Engineer: The starting design is a nanobody against UPF0235 protein KGY41_05715 from Desulfovermiculus, possibly just one domain of that protein.

The target sequence is: MYKADQCIQPQSQGCQIRIWVQPGAKKTELAGLYQGCIKVRLKAPPVDNKANRELVAFLAHTLGLKPRHIRLTSGQNSRKKIFHIQMDAQPDVSSLRRALCP

The starting nanobody is: QVQLQESGGGLVQAGGSLRLSCAASGRTDRIVLMGWFRQAPGKEREFVAAINTIFGSTNYADSVKGRFTISRDNAKNTVYLQMNSLKPEDTAVYYCAARRFDSPREYFQYWGQGTQVTVSS

Modelled complex:
Amino acid sequence: MYKADQCIQPQSQGCQIRIWVQPGAKKTELAGLYQGCIKVRLKAPPVDNKANRELVAFLAHTLGLKPRHIRLTSGQNSRKKIFHIQMDAQPDVSSLRRALCP
Amino acid sequence: QVQLQESGGGLVQAGGSLRLSCAASGRTDRIVLMGWFRQAPGKEREFVAAINTIFGSTNYADSVKGRFTISRDNAKNTVYLQMNSLKPEDTAVYYCAARRFDSPREYFQYWGQGTQVTVSS
Repeated sequence: MYKADQCIQPQSQGCQIRIWVQPGAKKTELAGLYQGCIKVRLKAPPVDNKANRELVAFLAHTLGLKPRHIRLTSGQNSRKKIFHIQMDAQPDVSSLRRALCP
Repeated sequence: QVQLQESGGGLVQAGGSLRLSCAASGRTDRIVLMGWFRQAPGKEREFVAAINTIFGSTNYADSVKGRFTISRDNAKNTVYLQMNSLKPEDTAVYYCAARRFDSPREYFQYWGQGTQVTVSS
């Protein structure tokens, strides 16, 4: 059983989040936890950068941020992806968990 | 269901200050943005300020930068708008607004009933 805080690492300048991607979905949506990652179903087909761009846009919208604050740091061609969210301060972890782990 | 309740409006002389409050209640666990809009008589509603509930980042309309400050008390699900150096042009009904993370669009879904701010010359 995975908890949201296993997928979220707060940092002084934002946080890192671990995402498991299920591509080819009918709509883009959060889908709970999977193997220590936040699971996201993606609408985009499994091509190099389309899924990554759609995921960044989805995360930015979900968190009320601009896409420039979200950077893929690992897993460009993998279902398991790590993103860095660059901000001046640590997130409110309880609020972040609620937004990503419905 | 989210309910938003504004308070702190009133009559103030130009150059004065007011602090608006907005308390959120109900299903507040999914709110990602809270903010303020205003509408003067005969004009369209306009954005004033917003704060991100997760990261604390803020955004302001150009007309209020340097004069207004939005802040949030996470423990109380309350946001504040500190309005300094008020001008007659700031006279409007001020609305608290909130957006959930699961909205398909970037607009605010929840609105308060508004609080009147009147700035006299």

How does it sit?

Analyst: The structures and every change in binding come from prediction, not measurement. With each chain numbered sequentially, the binder's CDR1 rests Val32 on target Leu63, Leu33 on Gly64 and Arg30 on Pro102, while its Asp29 backbone hydrogen-bonds to target Arg98.

In CDR2, Asn52 bonds to the target backbone at Leu63 and Gly64. Binder Ile54 lies against helical Ser95 and Leu96 and pairs backbones with Asp92. Binder Phe55 sits among target Cys15, Leu63, Leu65, Ile85, Met87 and Pro91.

In CDR3, Arg99 and the Ser103 backbone bond to target His61, and Phe101 covers target Thr62 and Ala99.

Engineer: Substitutions are to binder residues, and each variant is compared with the best design so far, the template. What does Gln109 to Glu do?

Analyst: It is predicted to be helpful, and this variant becomes the template. Neither side chain at this CDR3 position keeps a steady hold on the target, and binder Phe55 even loses its contact with target Leu63. The added negative charge may matter, but the contacts don't explain the gain.

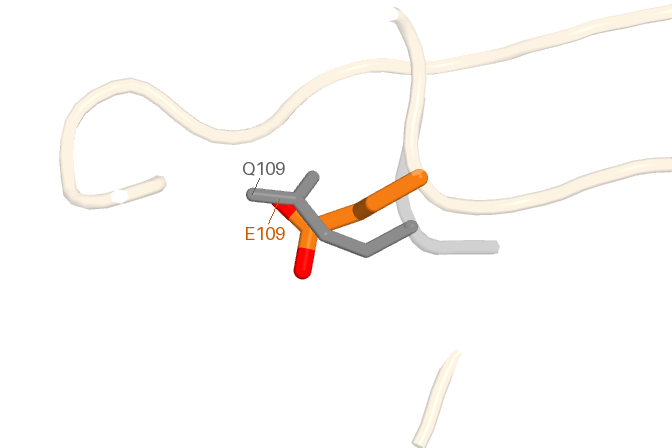
Gln109 to Glu, with no target residue near enough to draw; close-ups show the old side chain in gray, the new in orange and target residues in blue. In every panel, a dashed line is a polar contact in that particular model; a bond that most other predictions lack is treated as absent in the text.

Engineer: What about Leu33 to Phe with Ser103 to Asn?

Analyst: That pair is predicted to be harmful. Both positions keep their contacts, with target Gly64 and His61 respectively. Elsewhere, binder Ile54 and Phe55 pick up target Leu63, and binder Asn74 bonds to target Asp92. But binder Arg99 loses its hydrogen bonds to His61, and Asp29 its bond to target Arg98. That trade may be the cost, though I can't assign it to either substitution.

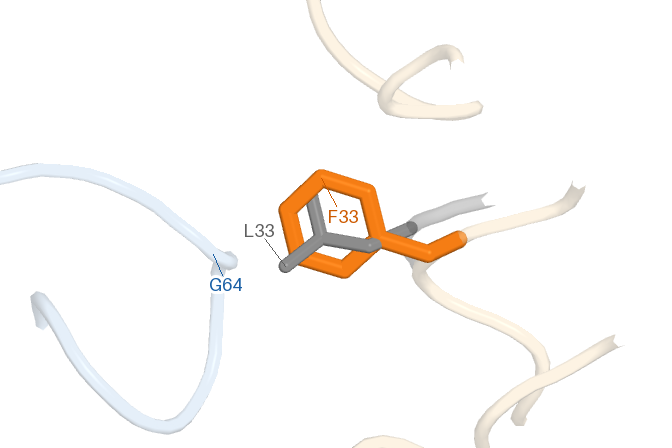
Leu33 to Phe beside target Gly64.

Engineer: Take Val32 to Trp, Ile54 to Arg, Phe101 to Tyr and Ser103 to Glu together.

Analyst: The combination is predicted to be very harmful, leaving no reliable binding arrangement. Tryptophan may crowd target Leu63, where valine fits, and arginine brings a charge toward target Leu96. With four changes at once, those are only possibilities.

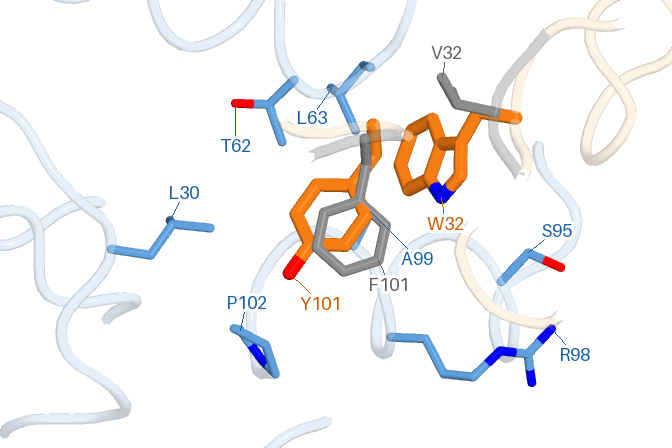
Phe101 to Tyr and Val32 to Trp, overlaid on the template's pose near target Thr62, Leu63, Arg98 and Ala99.

Engineer: And Arg105 to Ser alone?

Analyst: It is predicted to be harmless, with no real gain, so the template stays. Either residue at this CDR3 position only grazes target His61, which suggests the long, charged arginine contributes little.

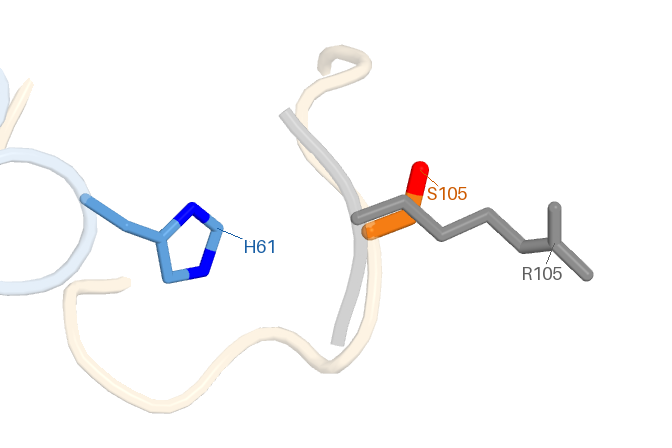
Arg105 to Ser near target His61.

Engineer: Suppose Arg105 to Ser comes with Met34 to Ile, Phe101 to Tyr and Ser103 to Ala.

Analyst: This set is predicted to be helpful, and all four enter the template. Binder Tyr101 keeps the phenylalanine's contacts with target Thr62 and Ala99, adds packing against Arg98 and hydrogen-bonds to that residue's backbone, something a tyrosine hydroxyl makes possible. Binder Ala103 still bonds to target His61, since that bond uses the binder's main chain. Position 34 has no lasting target contact before or after, and 105 stays marginal. Tyrosine is a plausible source of the gain, but it isn't isolated.

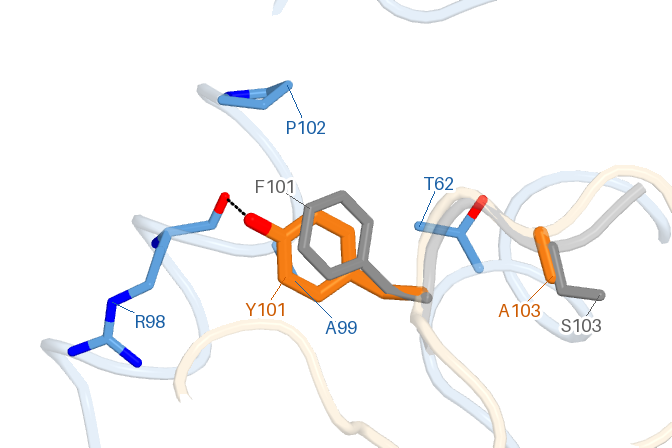
Phe101 to Tyr and Ser103 to Ala, with target Thr62, Arg98, Ala99 and Pro102.

Engineer: How do Ile54 to Val, Phe55 to Tyr, Tyr101 to Leu and Ser105 to Tyr fare as a group?

Analyst: They are predicted to be severely harmful, and the complex has no dependable pose. Three packing residues change at once. Valine offers target Leu96 less surface, tyrosine brings a hydroxyl to the nonpolar patch around target Leu65, and leucine removes the ring beside target Arg98. Any of these could contribute.

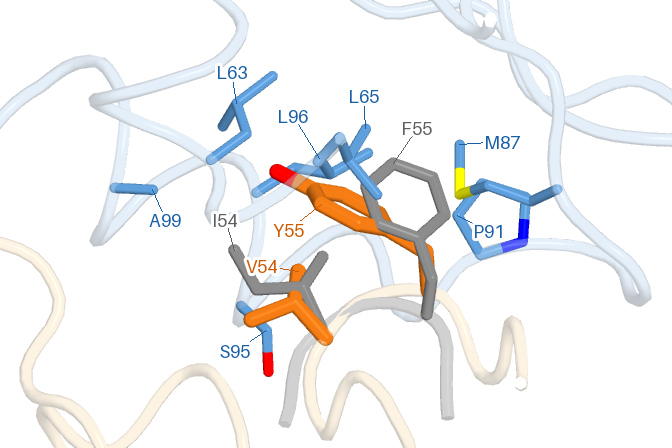
Phe55 to Tyr and Ile54 to Val, with target Leu65, Met87, Pro91 and Leu96.

Engineer: What happens with Asn52 to Leu, Ile54 to Trp, Tyr101 to Asp and Ala103 to Tyr?

Analyst: These are predicted to be very harmful too, with no trustworthy placement on the target. Leucine's side chain can't replace the asparagine's bonds to the target backbone at Leu63 and Gly64, aspartate gives up aromatic packing, and the other two add bulk. Their separate effects can't be untangled.

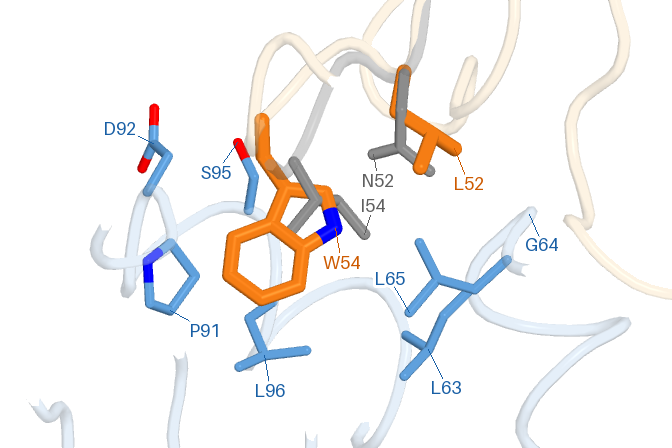
Ile54 to Trp and Asn52 to Leu, overlaid on the template's pose near target Leu63, Gly64, Ser95 and Leu96.

Engineer: What about just Arg99 to Ser?

Analyst: That one change is predicted to be strongly harmful. In the template, binder Arg99 lies against target His61 and bonds to both its side chain and its backbone. Serine makes no steady target contact, presumably being too short. Binder Glu106, which also bonds to and rests on His61 in the template, lets go as well, so arginine may help position it. New contacts from binder Ile54 to target Leu63 and from Tyr101 to target Pro102 don't compensate.

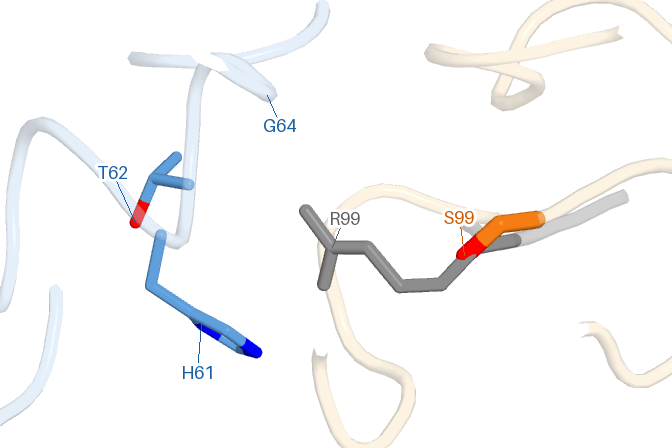
Arg99 to Ser, with target His61, Thr62 and Gly64.

Engineer: And Val32 to Thr, in CDR1?

Analyst: It is predicted to be very harmful. Threonine still touches target Leu63, and the only contact lost is binder Arg99's packing on target His61, so the contacts hardly account for the size of the drop. The two side chains have similar shapes, and my inference is that a hydroxyl in place of a methyl is poorly tolerated against leucine.

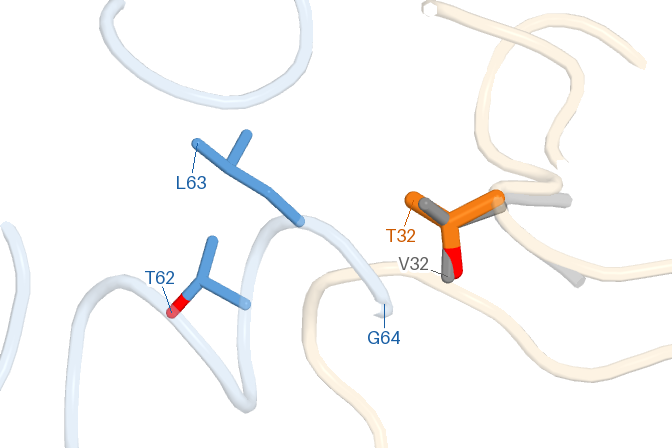
Val32 to Thr, with target Thr62, Leu63 and Gly64.

Engineer: Consider Ile54 to Tyr with Glu106 to Gln.

Analyst: Together they are predicted to be highly harmful. Tyrosine keeps the isoleucine's contacts and adds target Leu63 and Ala99. Glutamine, however, only brushes target His61, losing the glutamate's hydrogen bond and packing, and binder Asp29 loses its bond to target Arg98. The weaker grip on His61 may be responsible, or the larger ring may shift the fit. Touching more residues is no guarantee of improvement.

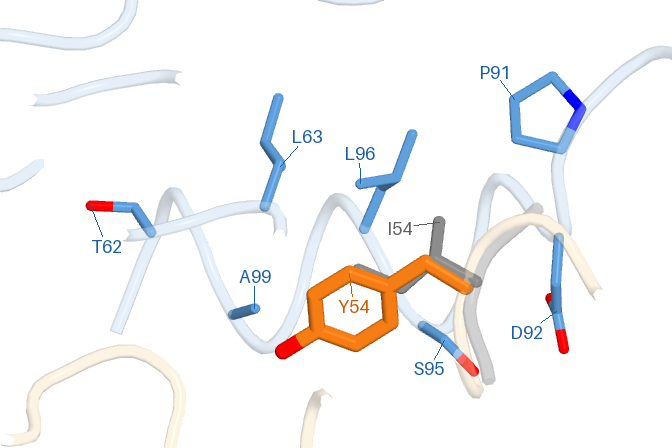
Ile54 to Tyr, with target Leu63, Asp92, Ser95, Leu96 and Ala99.

Engineer: What about Gly56 to Ser with Arg100 to Ser?

Analyst: The pair is predicted to be helpful, and both join the template. Neither position, in CDR2 and CDR3 respectively, has a stable target contact before or after, though binder Ile54 gains one with target Leu63. Replacing glycine could steady CDR2, and removing arginine lowers the positive charge, but either explanation is conjecture.

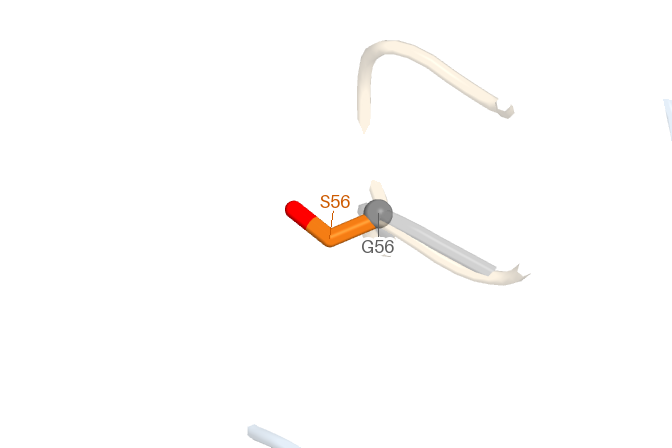
Gly56 to Ser, with no target residue close enough to show.

Engineer: What does Phe55 to Lys do?

Analyst: It is predicted to be severely harmful, and no convincing pose remains. The phenylalanine nestles among target Cys15, Leu65, Ile85, Met87 and Pro91. A flexible, charged lysine is probably a poor match for that nonpolar pocket.

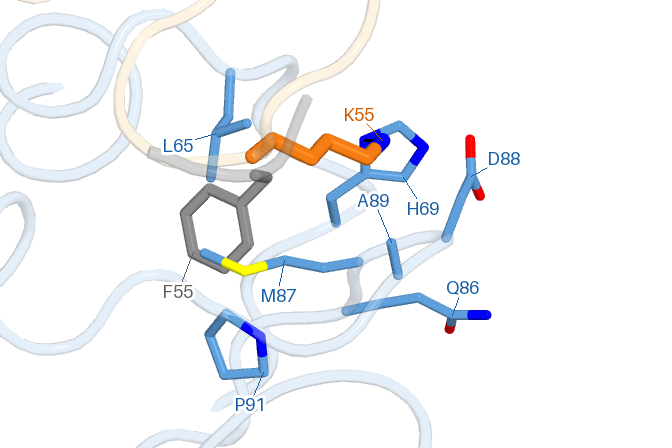
Phe55 to Lys near target Leu65, Met87, Ala89 and Pro91.

Engineer: And Asn52 to Phe?

Analyst: This substitution is predicted to be very harmful, again leaving the binder's placement uncertain. Asparagine's small amide bonds to the target backbone at Leu63 and Gly64. Phenylalanine can't make those bonds and needs more room. The earlier leucine lacks an amide too, although it came with other changes.

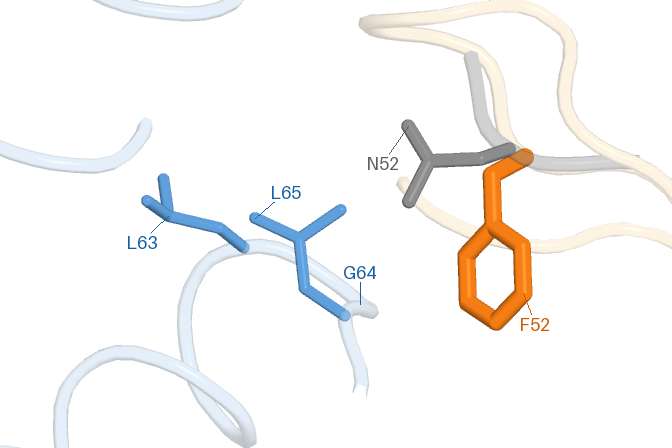
Asn52 to Phe, with target Leu63, Gly64 and Leu65.

Engineer: What if Asn52 to Phe is combined with Arg99 to Ser?

Analyst: The double substitution is predicted to be strongly harmful, with no settled pose. It removes the side chains that bond to target His61, Leu63 and Gly64 along one short stretch. Each change is costly alone, and nothing suggests that one offsets the other.

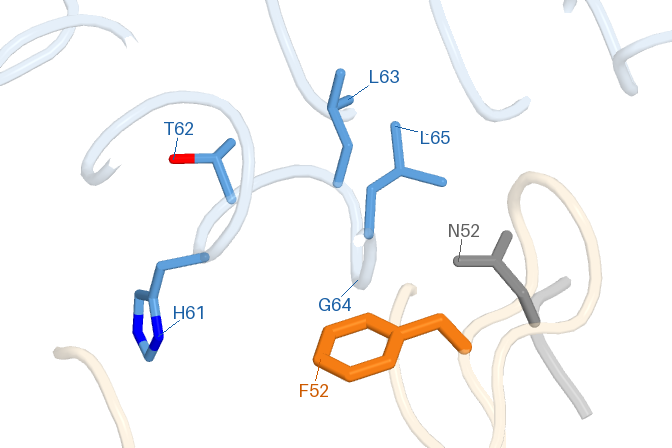
Asn52 to Phe beside the target stretch from His61 to Leu65.

Engineer: How about Asp29 to Asn?

Analyst: It is predicted to be harmless but no improvement, so the template keeps aspartate. By now binder Asp29 scarcely reaches target Arg98, whereas asparagine packs against it and bonds to it through the binder's backbone. Those extra contacts at this edge of the interface appear to be worth little.

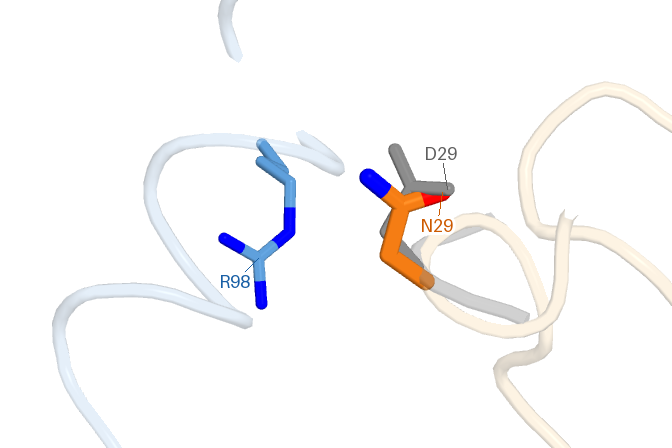
Asp29 to Asn beside target Arg98.

Engineer: And Phe55 to Tyr by itself?

Analyst: It is predicted to be very harmful. Tyrosine keeps target Leu65 and Met87 but loses Cys15, Ile85 and Pro91. The hydroxyl probably stops the ring from seating in the nonpolar pocket, which fits the result for lysine. It could also have contributed to the drop in the earlier group containing Tyr55.

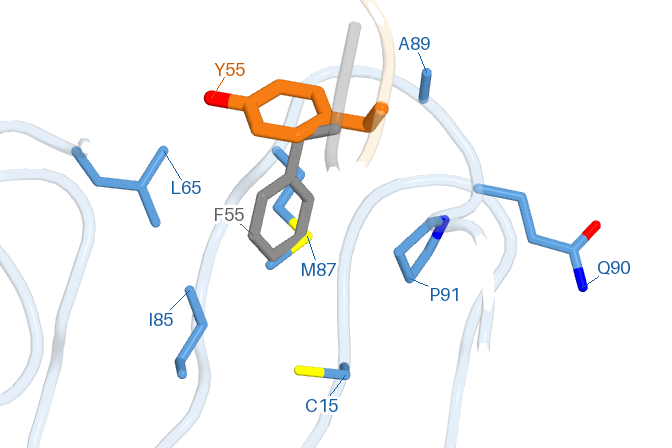
Phe55 to Tyr, with target Cys15, Leu65, Ile85, Met87 and Pro91.

Engineer: Which design comes out best overall?

Analyst: The current template, which has a confidently modelled interface and is predicted to bind far better than the start. It carries Met34 to Ile, Gly56 to Ser, Arg100 to Ser, Phe101 to Tyr, Ser103 to Ala, Arg105 to Ser and Gln109 to Glu.

Its sequence is: QVQLQESGGGLVQAGGSLRLSCAASGRTDRIVLIGWFRQAPGKEREFVAAINTIFSSTNYADSVKGRFTISRDNAKNTVYLQMNSLKPEDTAVYYCAARSYDAPSEYFEYWGQGTQVTVSS

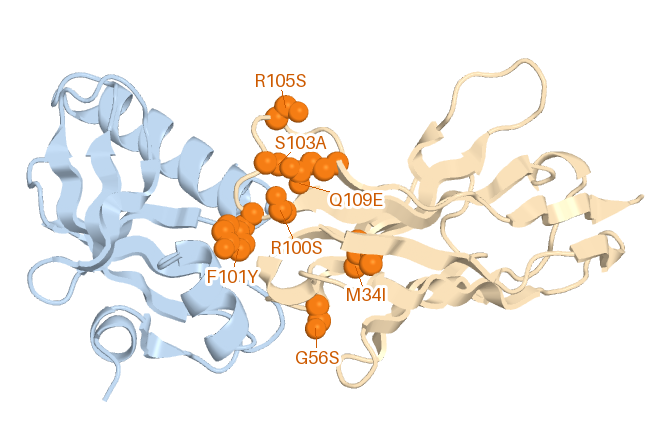
The final complex, with the target in pale blue, the binder in pale orange and side chains that differ from the start as orange spheres.

Engineer: So what does this target want from a binder?

Analyst: The predictions favor nonpolar packing alongside a few well-placed hydrogen bonds. For packing, they favor binder Phe55 in the pocket of target Cys15, Leu65, Ile85, Met87 and Pro91, and binder Val32 against target Leu63. Binder Leu33 on target Gly64 and Ile54 on target Leu63, Ser95 and Leu96 are also retained, though neither is changed alone.

For hydrogen bonds, they favor a small amide at binder 52 facing the target backbone, and a long arginine at 99 reaching target His61, supported by binder Glu106 and the backbone of a small residue at 103. Binder Tyr101 spreads over target Thr62, Arg98, Ala99 and Pro102, although its hydrogen bond is absent from the final model.

They disfavor a hydroxyl at binder 32 or 55, lysine at 55, a bulky nonpolar group at 52 and shortening Arg99 to serine. Binder positions 29 and 105 tolerate the single substitutions tried, and the predicted gains come from leaving the central contacts intact while changing residues around them.